Side-chain replacements in a minibinder for a Chromatiaceae protein

The target was the putative polyhydroxyalkanoic acid system protein from Chromatiaceae.

Target sequence: MSRIHFTRRHRLGVDEARVRISEVAQRLEREFHVACRWQGNRLSFKRSGVSGRIDVGEDAVTLDVHLGLFLLPMRQTIANRIDDKLTHVLS

Starting binder sequence: QEEEERMILREWKRAFLELRRNLERGGPEDVLYYLLKFARIIAQAAQQQQQEQEEQEEVQKALQEFEQLPQSEQIEIAIEEMEMMKDLLA

Folding the sequences together gives this model.
């Protein structure tokens, strides 16, 4: 299955990073029409054709997204948009 | 380079619009033919974006899995993902 996977470091600690990632969750819901859910320090998001998670750690967050067949030509565009949101809130 | 990706995406946009028209007008056999043809074009474009053999093999596996799904699931997946693609291309 084709996927997007990357890690971004931060210096916020897990509690503050989780607050910042909740802002990303709201933006993902608006832009990609996904449903977001927290399970501990993991934000999961899903809709038909897109499923993924952001794992929040003490000094990094890890993104993992799986894309449906028809979305694969947009893989890099989707990855760039998510990365921009993460970089913005974690800086 | 970025110019080749734009050409591939342009071809995909044209193919998406054609598939949507045929899904609205065609009978079941026409819909399946065009849907599978379109899925193969999308898989080929995605493989051209991948530099690693394992990533290319994952695209082929996704296409094979899609081709084995019941027809009703194939249509639902295409419609839902086509709507997201339309929003991304806007």
């Amino acid at each position: 299955m084709s996927r997007i996977h990357f890690t971004r470091r931060h210096r916020l600690g897990v509690d503050e990073a989780r607050v910042r990632i909740s802002e990303v969750a709201q933006r993902l819901e608006r832009e990609f029409h996904v449903a977001c859910r927290w399970q501990g320090n993991r934000l999961s998001f899903k809709r038909s054709g897109v499923s993924g998670r952001i794992d929040v750690g003490e000094d990094a967050v890890t993104l993992d997204v799986h894309l449906g067949l028809f979305l694969l030509p947009m893989r890099q565009t989707i990855a760039n948009r998510i990365d921009d949101k993460l970089t913005h809130v974690l800086s | 380079q970025e110019e080749e990706e734009r050409m591939i995406l342009r071809e995909w946009k044209r193919a998406f619009l054609e598939l949507r028209r045929n899904l609205e007008r065609g009978g079941p056999e026409d819909v399946l033919y065009y849907l599978l043809k379109f899925a193969r074009i999308i898989a080929q474009a995605a493989q051209q974006q991948q530099q690693e053999q394992e990533e290319q093999e994952e695209v082929q596996k996704a296409l094979q899995e899609f081709e084995q799904l019941p027809q009703s699931e194939q249509i639902e997946i295409a419609i839902e993902e086509m709507e997201m693609m339309k929003d991304l291309l806007a």

All structures and binding effects were predicted by computation, and none was measured.

The first design made the binder replacements A39S/A46F in helix 2, where A39 rested against target F70 and A46 against target L72. The pair was predicted to diminish binding, so the starting sequence remained the running best. No reliable bound arrangement emerged from which to read new contacts. A hydroxyl beside a nonpolar ring or a bulky phenylalanine in a tight space could have been responsible.

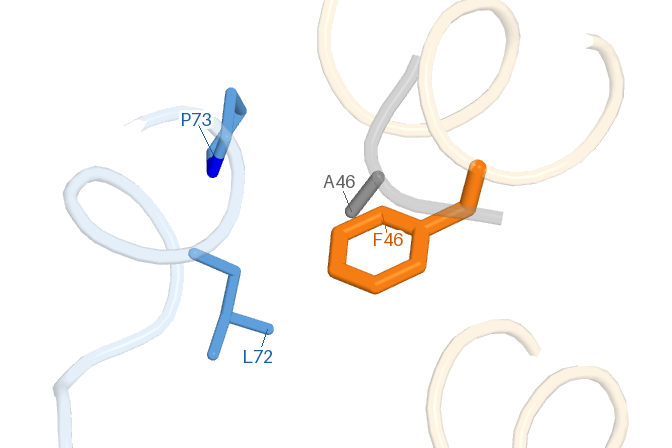
Binder A46F near target L72 and P73, with the old side chain gray, the new one orange and target residues blue. Each close-up shows one of several predicted models, with close polar atoms joined by dashes; the discussion ignores those that don't recur across predictions.

A39V/M85Y changed the same alanine beside target F70, along with a helix 4 methionine that lay against target L71 and M74. This design was predicted to diminish binding and was dropped. Its placement was uncertain, but either branched valine or rigid tyrosine may have needed more room than was available.

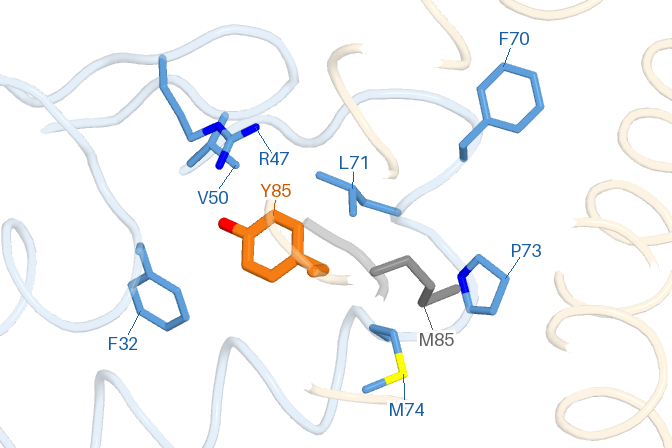
Binder M85Y, overlaid on the earlier design's pose, with target residues including L71 and M74.

E80A shortened a helix 4 glutamate that touched and hydrogen-bonded to target S48 and made a backbone hydrogen bond to target R47. The prediction was diminished binding, with no dependable geometry, so E80 stayed. Alanine can still bond through its backbone, which suggests that the polar side chain mattered.

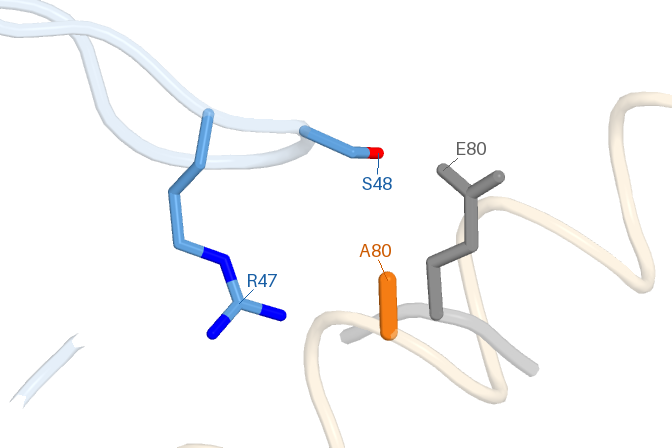
Binder E80A beside target R47 and S48.

In helix 2, F38I replaced a ring that leaned on target F70. It was predicted to diminish binding and was set aside. The new contacts were unresolved, although isoleucine plausibly offered F70 a poorer surface than phenylalanine had.

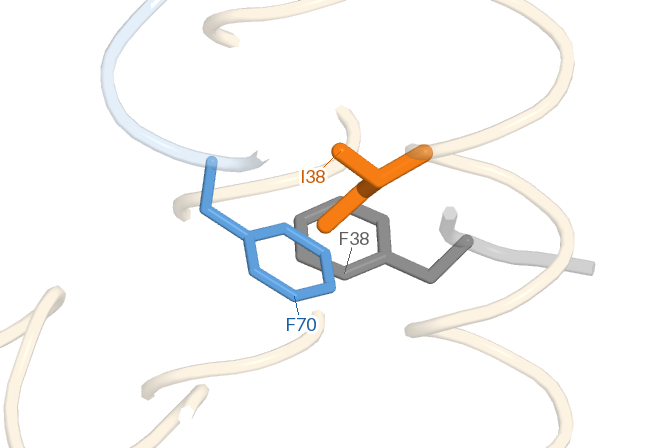
Binder F38I beside target F70.

One helical turn along, I42F changed a residue that contacted both target F70 and P73. Predicted binding diminished, and isoleucine was retained. The complex could not be modelled reliably, but a phenyl ring may have been too large to sit against both target rings.

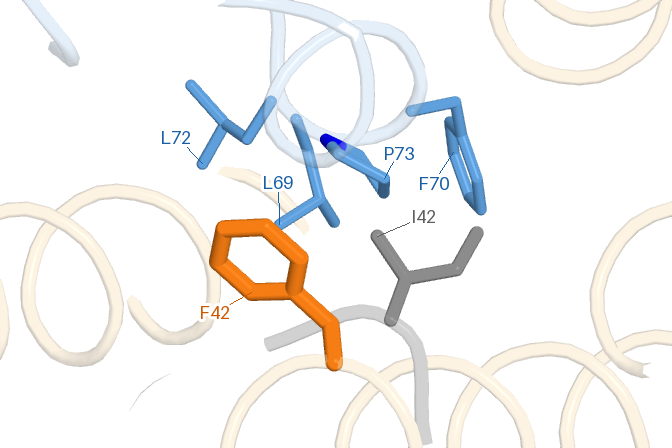
Binder I42F with target L69, F70, L72 and P73.

L63F enlarged a helix 3 leucine that only grazed target L69. This replacement was predicted to diminish binding and was discarded, with no trustworthy pose. So faint an original contact did not explain the result.

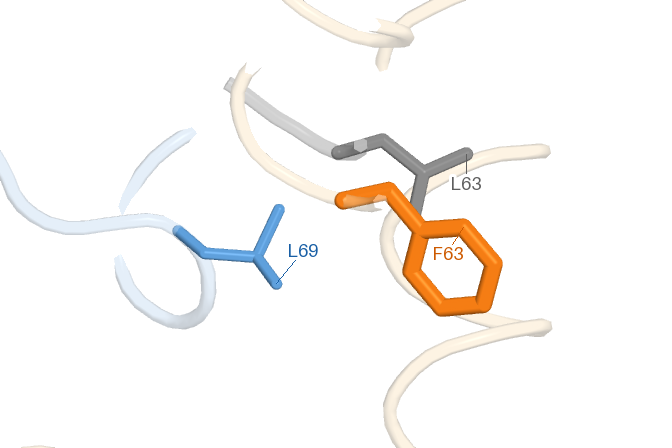
Binder L63F beside target L69.

The next design, L35R/F38L, altered two helix 2 residues that both pressed against target F70. Together the replacements were predicted to diminish binding, and neither was kept. The bound geometry was unclear. A charge beside the hydrophobic F70, the loss of its aromatic partner, or both could have accounted for the decline.

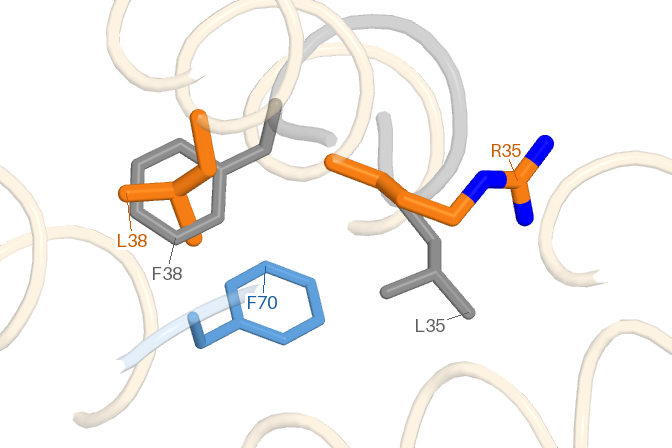
Binder L35R/F38L around target F70.

Near the end of helix 4, L88K replaced a leucine nestled among target F32, M74 and I78. It was predicted to diminish binding sharply, so leucine stayed. No convincing complex was obtained. These nonpolar neighbors would probably offer a charged amine little in return for the water it must shed.

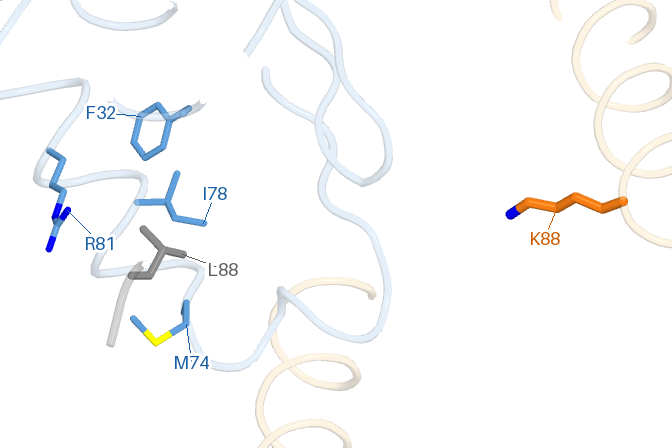
Binder L88K, superimposed on the earlier design's pose, with target F32, M74, I78 and R81.

E81R reversed the charge of a helix 4 residue that lay against target G49, G68 and F70 and hydrogen-bonded to the F70 backbone. Predicted binding was greatly diminished, the binder's placement was unsettled, and the design was dropped. A carboxylate can accept hydrogen bonds from backbone NH groups, whereas the longer arginine side chain is a donor and probably could not fill that role.

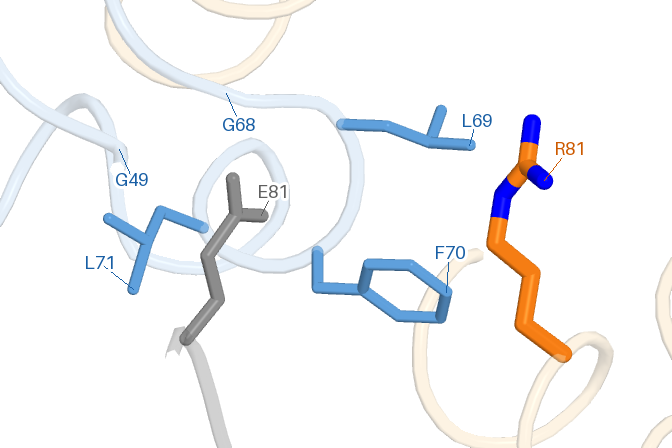
Binder E81R, laid over the earlier design's pose, with target G49 and G68 through L71.

F38H put a smaller, polar ring in place of the binder phenylalanine that met target F70. Histidine was predicted to diminish binding and was not adopted. Although its contacts could not be established, this outcome and that of F38I suggested a need for a side chain both aromatic and hydrophobic.

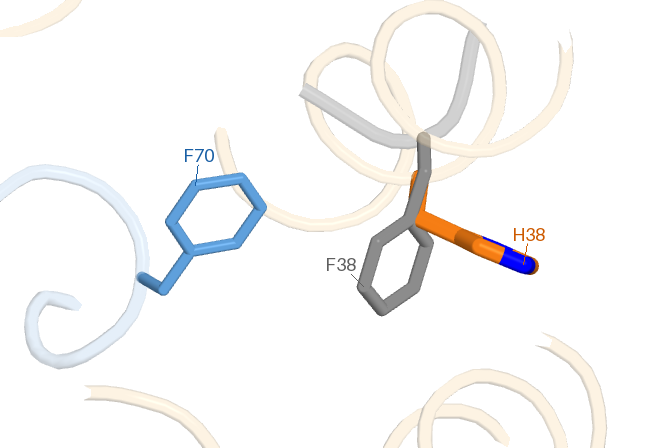
Binder F38H beside target F70.

L63A trimmed the helix 3 leucine at the edge of target L69. The design was predicted to diminish binding severely and was rejected, without a reliable pose. With both a larger and a smaller residue faring worse, leucine may have helped the binder's own helices fit together, a role its target contacts would not reveal.

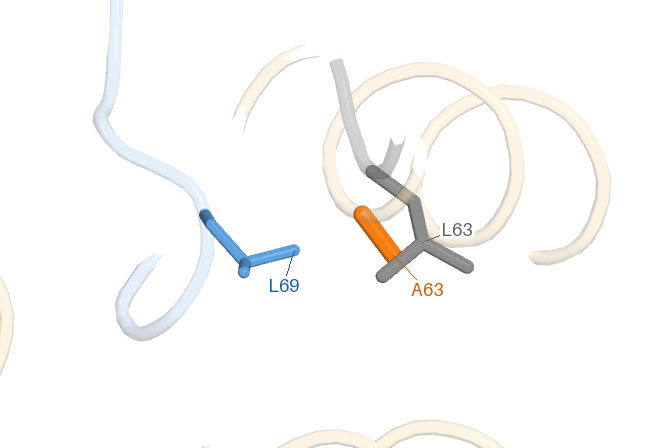
Binder L63A beside target L69.

Also in helix 3, E58Q neutralized a glutamate that touched target M1. Diminished binding was predicted, and glutamate remained. The new contacts were uncertain. Lost attraction to the target's positive amino terminus was one possibility, though the starting model showed no salt bridge there.

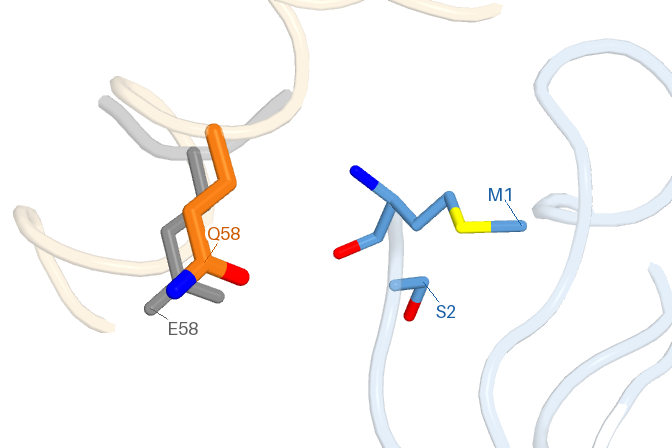
Binder E58Q near target M1 and S2.

W12M/L88W changed a helix 1 tryptophan that brushed target P73 and the helix 4 leucine against target F32, M74 and I78. The combination was predicted to diminish binding greatly and was discarded. No dependable arrangement was found. Crowding at position 88 or loss of the large ring at position 12 might each have contributed.

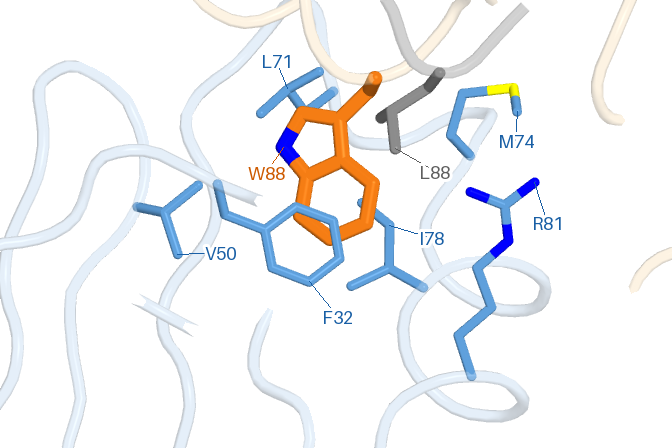
Binder L88W among target residues including F32, M74 and I78.

A46G removed the helix 2 methyl group that rested on target L72. It was predicted to diminish binding, with unresolved contacts, leaving the starting sequence as the running best. Glycine gives up nonpolar surface and tends to loosen helices. Alongside the design containing A46F, this was consistent with a site suited to a small, helix-favoring residue.

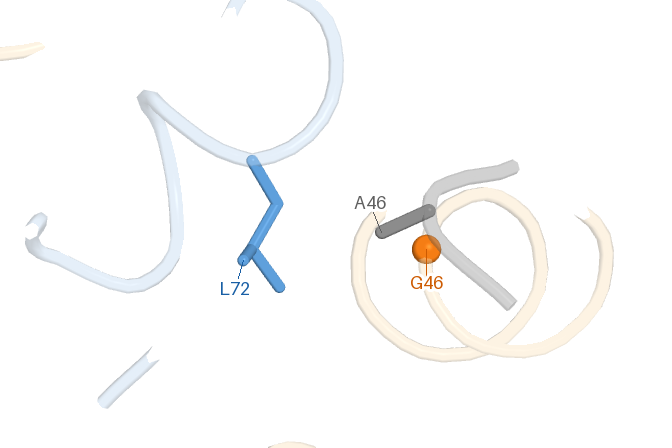
Binder A46G beside target L72.

Next door, A45L lengthened a helix 2 alanine that had no consistent contact with the target. This replacement was predicted to boost binding, and the design became the running best. L45 reached target P73, probably adding useful nonpolar coverage of the proline ring. Elsewhere, binder W12 gained a hydrogen bond to the backbone of target F70, while binder V59 lost contact with target L72 and binder L88 with target F32. The benefit may therefore have included a resettling of the interface.

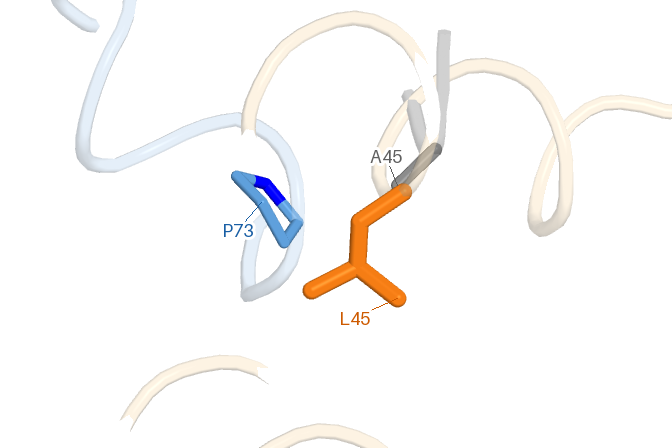
Binder A45L beside target P73.

L9K/E80D was made with A45L in place. In that running best, L9 of helix 1 no longer touched the target steadily, while binder E80 contacted and hydrogen-bonded to target S48. The pair was predicted to boost binding and was carried forward. K9 lay against target M74, although its charge came close to the similarly positive target R81. D80 still touched S48 and made a backbone hydrogen bond to target R47 in place of the S48 bond. Binder V59 regained target L72, and binder L88 lost a backbone hydrogen bond to target R81. Lysine's hydrocarbon stem may have suited the methionine, or aspartate may have fitted more closely while preserving the carboxylate that alanine lacked. Neither replacement was tested alone.

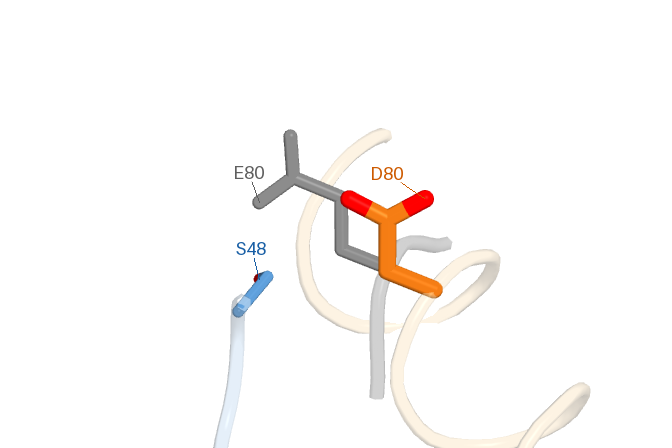
Binder E80D beside target S48.

On that background, M84L changed a helix 4 methionine that contacted target F32, R47, V50 and L71. Leucine was predicted to boost binding and was kept. It held on to F32, R47 and L71 but no longer reached V50, so the contacts alone did not explain the gain. Being less flexible than methionine, leucine may have given up less freedom on settling into the site.

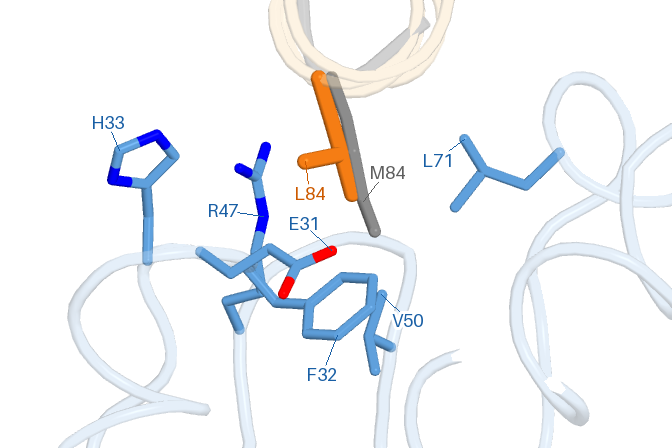
Binder M84L with target residues including F32, R47, V50 and L71.

The best design overall carried L9K/A45L/E80D/M84L. Together these replacements were predicted to boost binding greatly over the start, and the interface was modelled with confidence.

Final binder sequence: QEEEERMIKREWKRAFLELRRNLERGGPEDVLYYLLKFARIIAQLAQQQQQEQEEQEEVQKALQEFEQLPQSEQIEIAIDEMELMKDLLA

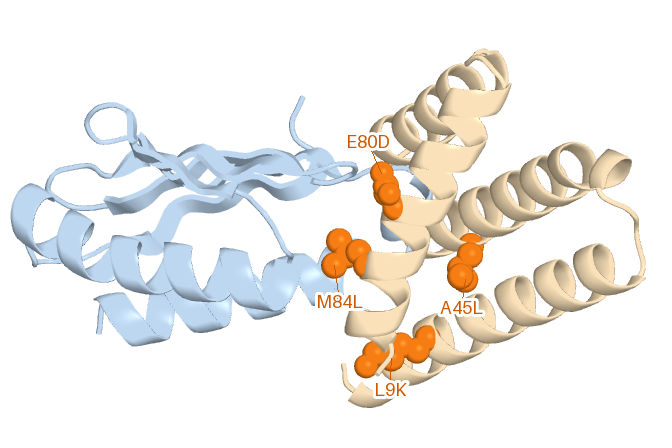
The whole final complex, with the target pale blue, the binder pale orange and side chains differing from the start as orange spheres.

The predictions favored a binder that surrounded the target's hydrophobic stretch from L69 to M74 with closely fitted nonpolar side chains. Target F70 was central, met by binder F38, A39, I42, F66 and A78, with phenylalanine preferred at 38 and isoleucine at 42. Leucine at binder position 45 joined I8, W12 and I42 around target P73, and a small alanine at 46 suited target L72. In binder helix 4, nonaromatic hydrophobic residues L84, M85 and L88 covered target F32, L71, M74 and I78.

The favored polar anchors were acidic: binder D80 beside target R47 and S48, and binder E81, which in the final model bonded to the backbone of target L69 and F70. Glutamate was also preferred to glutamine at binder position 58. The predictions argued most strongly against a positive charge at binder position 81 or 88, against shrinking L63, and against the W12M/L88W pair. Every design that introduced a larger aromatic ring at an existing contact fared worse, whereas extending a nonpolar side chain from an unused position, as in A45L, was predicted to boost binding.